User: The target is Ferrous iron transporter FeoA-like domain-containing protein, from bacteria.

Target sequence: MLFWPVCVGSSHFRIFNKKEFMIPFATQKLMSLWNLKEKEIAIICGLSENIPDRYRRRLRELGFHVDEKVLCVKRTFAGGPRLYRIGNCVYSLERDIADAIEVRKEIL

Starting antibody Fv, with heavy (HC) and light (LC) chains each numbered sequentially: VH: EVQLVESGGGLVQPGGSLRLSCAASEFKIRRAVMSWVRQAPGKGLEWVSVIDEKGKTAYADSVKGRFTISRDNSKNTLYLQMNSLRAEDTGVYYCARTDSNLYLYWGQGTLVTVSS VL: DIQMTQSPSSLSASVGDRVTITCQASQDVKDNLNWYQQKPGKAPKLLIFDATSLRTGVPSRFSASGSGTDFTFTISSLQPEDIATYYCHQSKKLPPTFGQGTRLEIK

Model: None of these binders has been made or tested; all structures and binding effects are predictions.

User: Would the HC Asp52→Glu variant bind the target more weakly than the starting design, or more strongly?

Model: More weakly, by prediction. In CDR-H2, the aspartate rests against target Ile23. The longer glutamate only grazes Met22 and Ile23, and LC Leu94 also loses its Ile23 contact.

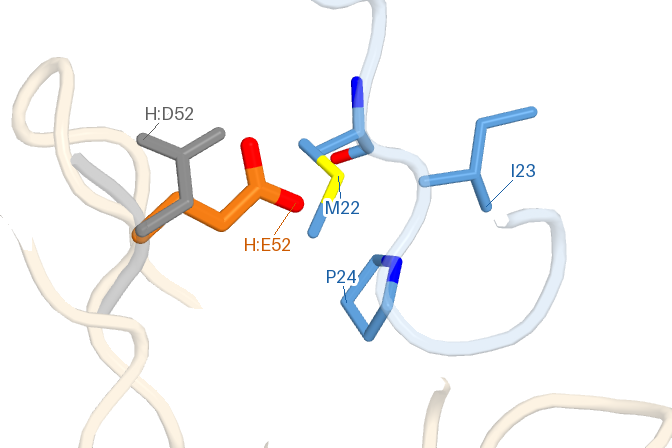
HC Asp52→Glu, with the old side chain gray, the new one orange, and target Met22, Ile23 and Pro24 blue. Each close-up shows one of several predicted models, with close polar atoms joined by dashes; the text counts only contacts that most of the models share.

User: Does LC Arg55→Ser improve binding?

Model: No, it makes predicted binding far worse. This CDR-L2 arginine lies against target Glu102 in a salt bridge. The variant cannot be placed reliably, plausibly because a short, neutral serine cannot replace that pairing.

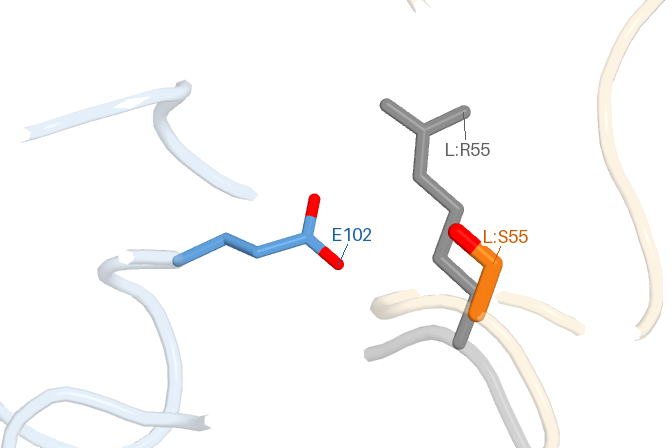
LC Arg55→Ser with target Glu102.

User: Does HC Leu102→Tyr bring about stronger binding than the running best?

Model: No, modelled binding weakens. The CDR-H3 leucine makes hydrophobic contact with target Leu30, whereas tyrosine merely brushes Lys29 and Leu30, suggesting that its ring fits poorly.

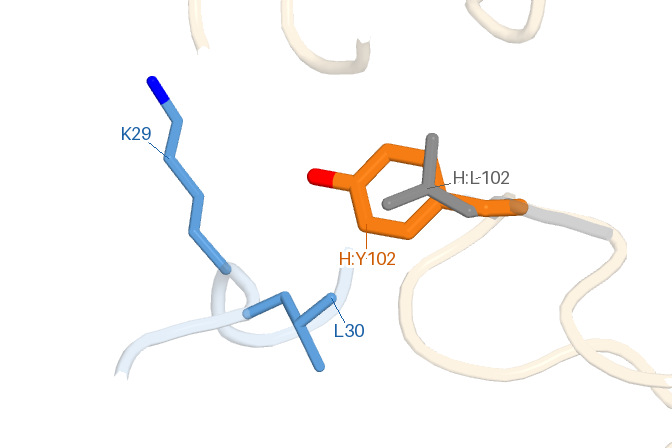
HC Leu102→Tyr with target Lys29 and Leu30.

User: Would LC Leu94→Met make binding weaker or stronger?

Model: Probably neither; the predictions are roughly equal. This CDR-L3 position trades target Lys19 and Ile23 for Phe25, while LC Thr56 gains a hydrogen bond to the target Asp99 backbone. The starting design remains the running best.

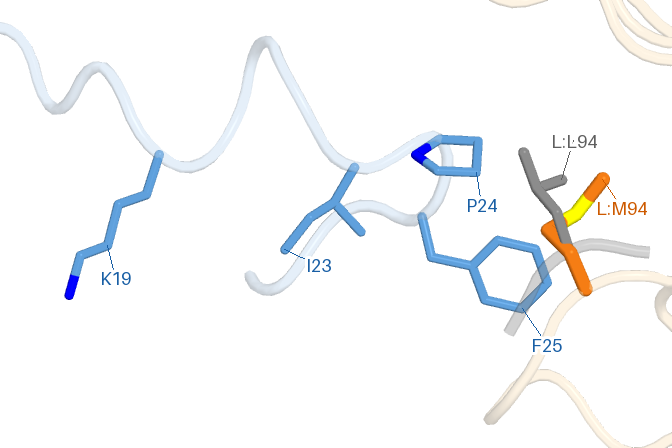
LC Leu94→Met with target Lys19, Ile23 and Phe25.

User: Does HC Asp99→Asn improve binding?

Model: No, it makes computed binding worse. Asparagine preserves this CDR-H3 position's contact with target Cys45 but loses the salt bridge to Arg104. Their shapes are similar, so the charge probably matters.

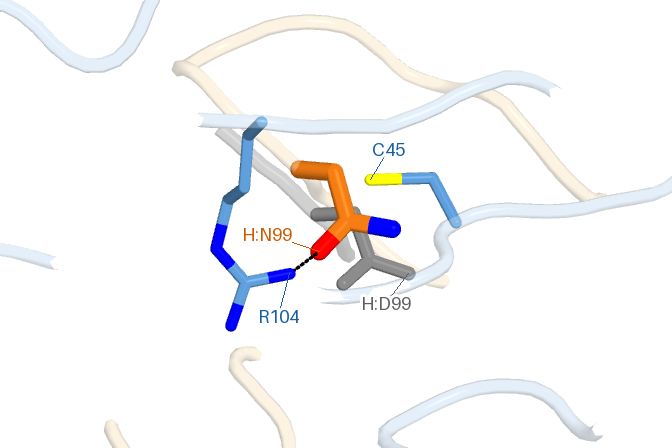
HC Asp99→Asn with target Cys45 and Arg104.

User: Does HC Arg97→Tyr bring about stronger binding?

Model: No, predicted binding weakens sharply. The CDR-H3 arginine pairs with target Asp67, despite the positive Arg104 nearby. Tyrosine yields no dependable bound structure, perhaps because it cannot form that salt bridge.

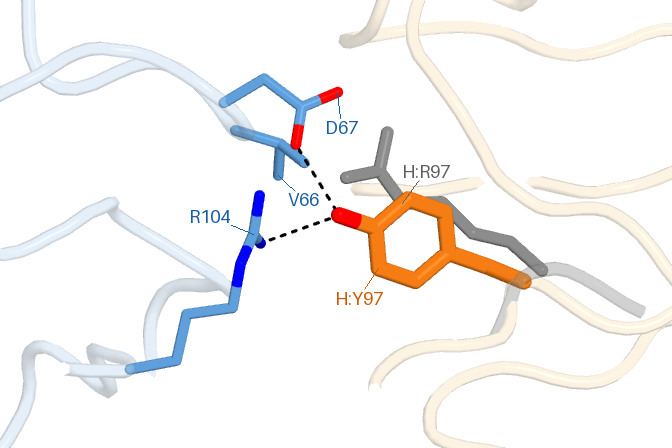
HC Arg97→Tyr with target Val66, Asp67 and Arg104.

User: Would HC Ser100→Ala make binding weaker or stronger?

Model: Stronger, by prediction, so it becomes the running best. The CDR-H3 serine hydrogen-bonds to the target Gln28 backbone and touches Lys29. Alanine sits against both, and HC Leu104 gains target Cys45, although some packing elsewhere is lost. The hydrogen bond may not repay the cost of taking a hydroxyl out of water.

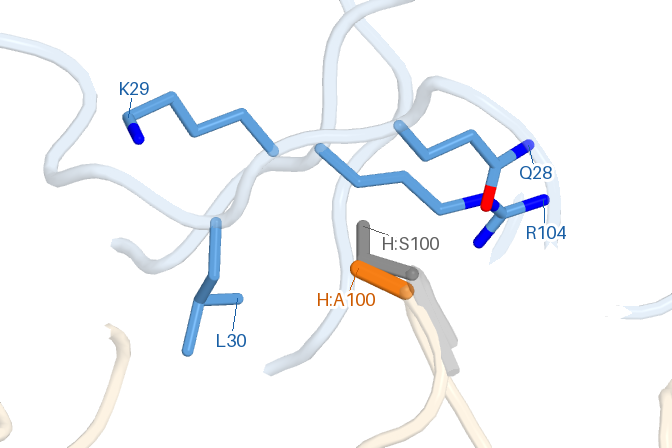
HC Ser100→Ala with target Gln28 and Lys29.

User: Does HC Lys54→Asn + HC Thr98→Ile + HC Asn101→Gly improve binding?

Model: Yes, predicted binding improves, and all three carry forward. In CDR-H2, position 54 loses a faint contact with target Met22. In CDR-H3, Ile98 newly grazes target Phe25, while Gly101 only skims that ring, where asparagine packs against it. These contacts do not explain the gain, and no single change can be credited.

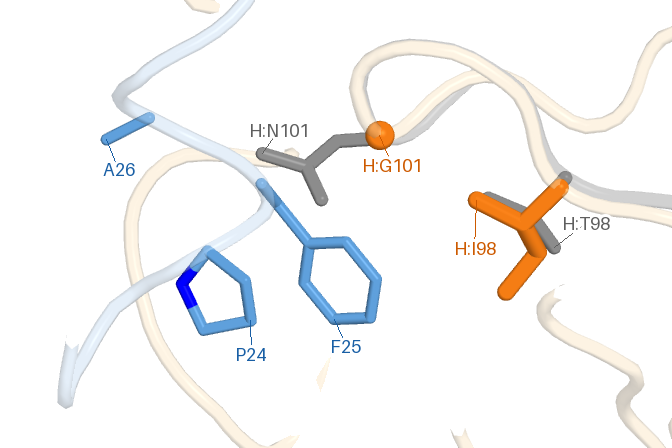
HC Thr98→Ile + HC Asn101→Gly with target Pro24, Phe25 and Ala26.

User: Does HC Arg97→Met + LC Phe49→Ser + LC Asp50→Glu bring about stronger binding?

Model: No, modelled binding weakens greatly, with no trustworthy placement. In the running best, HC Arg97 pairs with target Asp67, framework LC Phe49 covers target Leu30, and LC Asp50 in CDR-L2 pairs with target Lys29. Removing a charge and an aromatic ring could both hurt, but the effects cannot be separated.

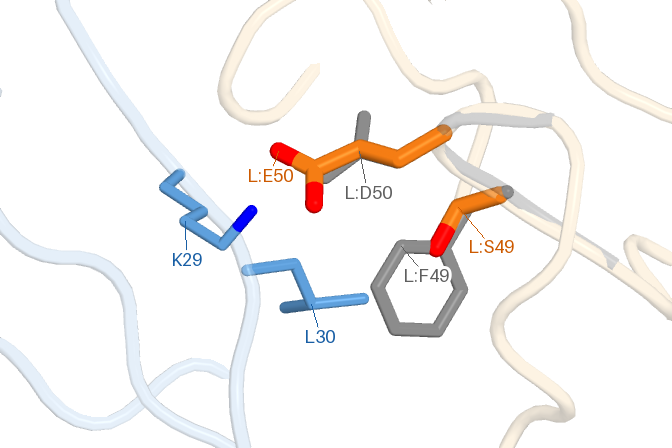
LC Phe49→Ser + LC Asp50→Glu, overlaid on the earlier design's pose, with target Lys29 and Leu30.

User: Would HC Leu104→Ile make binding weaker or stronger?

Model: Weaker, the prediction says. The CDR-H3 leucine nestles against target Leu30 and Cys45. Isoleucine scarcely reaches Leu30, and the binder shifts, with HC Val50 meeting target Ile23. Branching nearer the backbone seems to fit less well.

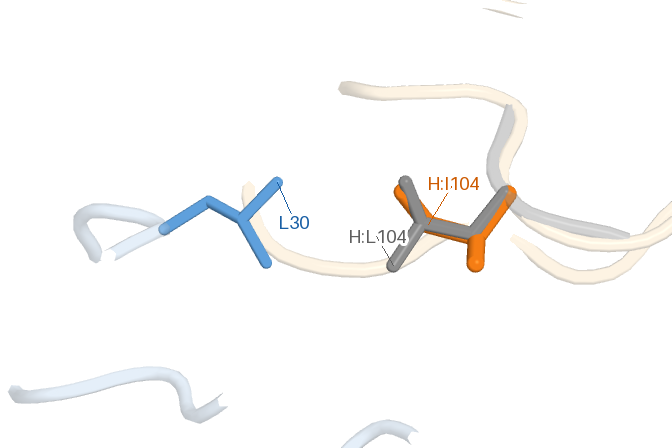
HC Leu104→Ile with target Leu30, the old binder overlaid on the new pose.

User: Does LC Asp50→Phe improve binding?

Model: No, it makes expected binding much worse. Phenylalanine lies against target Lys29 but forfeits the salt bridge, probably leaving that charge without a partner. LC Leu94 regains target Ile23, apparently too little to compensate.

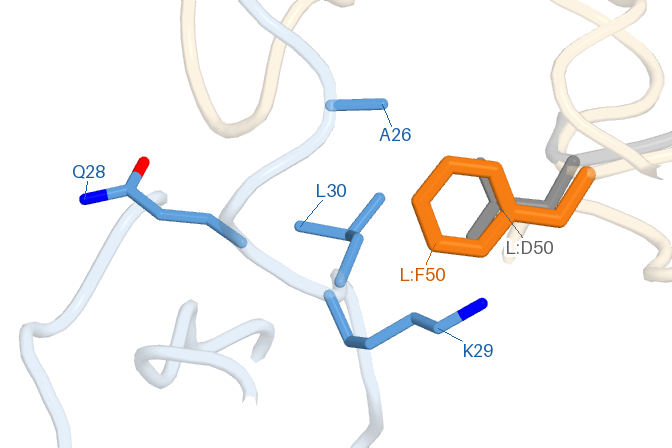
LC Asp50→Phe with target Gln28, Lys29 and Leu30.

User: Does HC Ala100→Ser bring about stronger binding?

Model: No, computed binding weakens. The hydrogen bond to target Gln28 returns, but HC Leu104 loses target Cys45, and HC Val2 replaces HC Phe27 against target Val66. Alanine may allow better packing nearby.

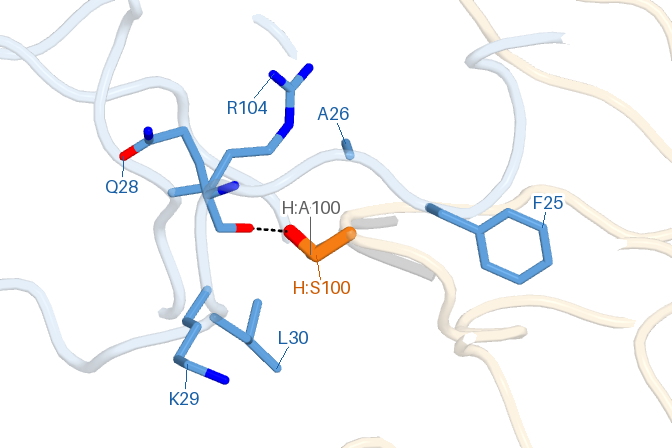
HC Ala100→Ser with target Gln28, Lys29 and Leu30.

User: Would HC Glu53→Gln + HC Ile98→Asn + HC Asp99→Asn make binding weaker or stronger?

Model: Far weaker, by prediction. Position 53 in CDR-H2 makes no lasting contact either way, and position 98 still grazes target Phe25. Position 99 loses its salt bridge to target Arg104 and most of its Cys45 contact, while HC Ala100 loses target Lys29. This fits the earlier HC Asp99→Asn result, though the other changes may contribute.

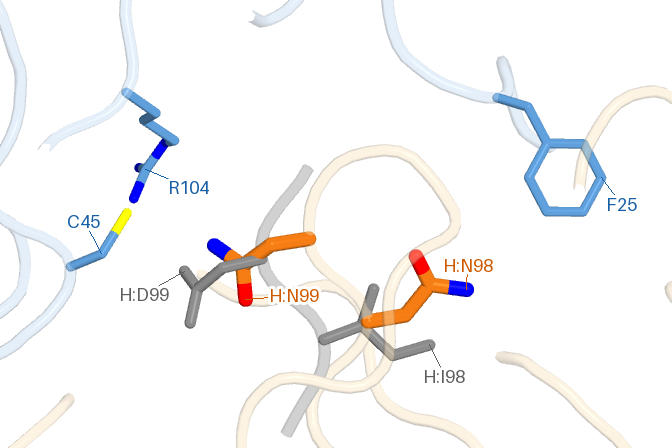
HC Ile98→Asn + HC Asp99→Asn with target Phe25, Cys45 and Arg104.

User: Does HC Ala100→Ser + LC Lys30→Ser + LC Pro96→Ser improve binding?

Model: No, it makes predicted binding worse. Neither LC position, in CDR-L1 and CDR-L3 respectively, holds a target contact before or after. HC Ser100 again bonds to target Gln28 while HC Leu104 loses target Cys45, so that change could account for the decline.

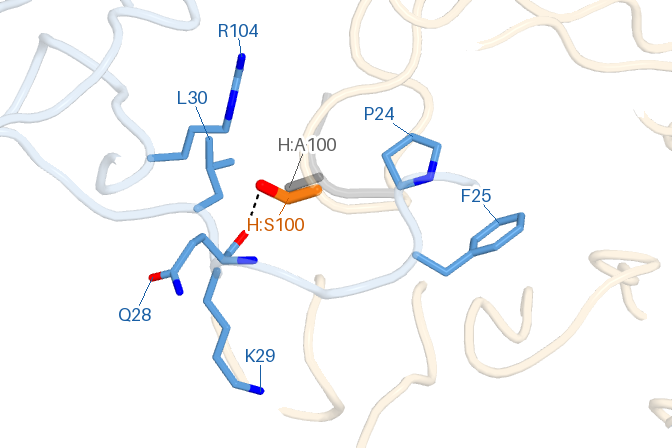
HC Ala100→Ser with target Phe25, Gln28 and Lys29.

User: Does LC Pro96→Ile bring about stronger binding?

Model: Yes, stronger binding is predicted, and the change joins the running best. Proline makes no consistent contact, whereas isoleucine lightly touches target Ile23. LC Leu94 now settles against target Met22 and Ile23, and HC Val2 against target Val66, so the benefit may be largely indirect.

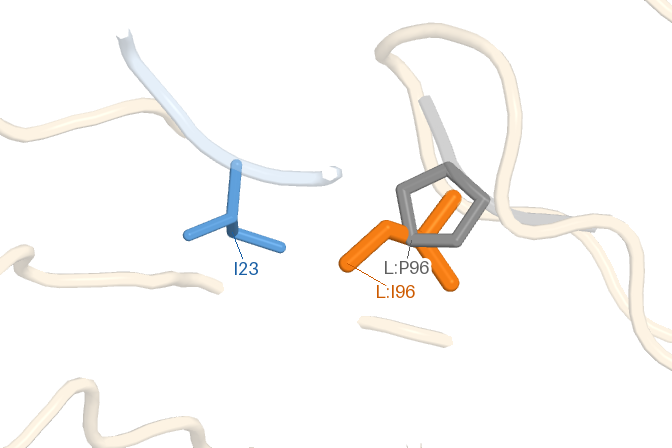
LC Pro96→Ile with target Ile23.

User: Would HC Asp52→Asn + HC Ala100→Ser + HC Gly101→Asn make binding weaker or stronger?

Model: Weaker, as modelled. Position 52 goes from brushing target Phe21 and Met22 to resting on Ile23. Unlike glycine, HC Asn101 contacts target Phe25 and Ala26, hydrogen-bonding to the latter's backbone. However, position 100 trades target Gln28 and Lys29 for Leu30, and HC Leu104 again loses target Cys45, which may outweigh those gains.

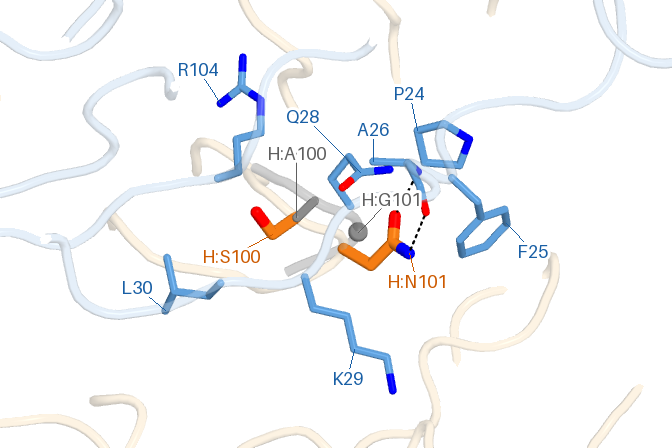
HC Ala100→Ser + HC Gly101→Asn with target Phe25, Ala26, Gln28, Lys29 and Leu30.

User: Which design is best overall, and what does this target want?

Model: The best carries HC Lys54→Asn + HC Thr98→Ile + HC Ser100→Ala + HC Asn101→Gly + LC Pro96→Ile. It is predicted to bind far better than the start, with a confidently modelled interface.

Final sequence: VH: EVQLVESGGGLVQPGGSLRLSCAASEFKIRRAVMSWVRQAPGKGLEWVSVIDENGKTAYADSVKGRFTISRDNSKNTLYLQMNSLRAEDTGVYYCARIDAGLYLYWGQGTLVTVSS VL: DIQMTQSPSSLSASVGDRVTITCQASQDVKDNLNWYQQKPGKAPKLLIFDATSLRTGVPSRFSASGSGTDFTFTISSLQPEDIATYYCHQSKKLPITFGQGTRLEIK

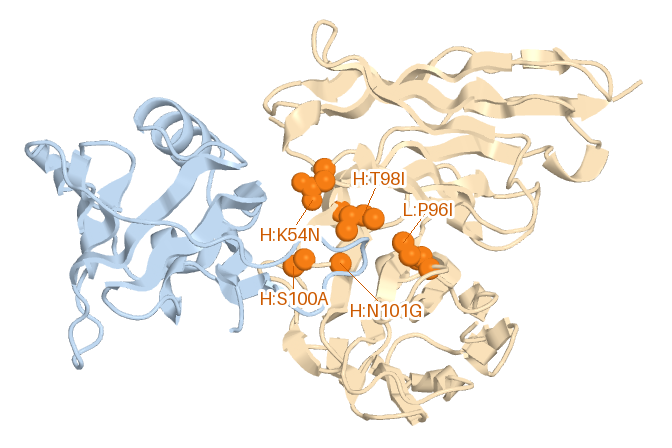
The final complex, with the target pale blue, the binder pale orange and side chains that differ from the start as orange spheres.

The predictions favor complementary charges: HC Arg97 for target Asp67, HC Asp99 for target Arg104, and LC Arg55 for target Glu102. They also prefer aspartate to phenylalanine at LC 50, although its bridge to target Lys29 is not among the final design's steady contacts. HC Glu1 pairs with target Arg56 and Arg60, but no variant probes it.

For packing, they favor leucines at HC 102 and 104, which share target Leu30 with LC Phe49, and a small, nonpolar alanine at HC 100 against target Gln28 and Lys29. Hydrophobic side chains suit LC 94 and 96, near target Met22 and Ile23.

They disfavor neutralizing the tested salt bridges, lengthening HC Asp52 to glutamate, or placing tyrosine at HC 102, isoleucine at HC 104 or serine at HC 100, even where that serine adds a hydrogen bond.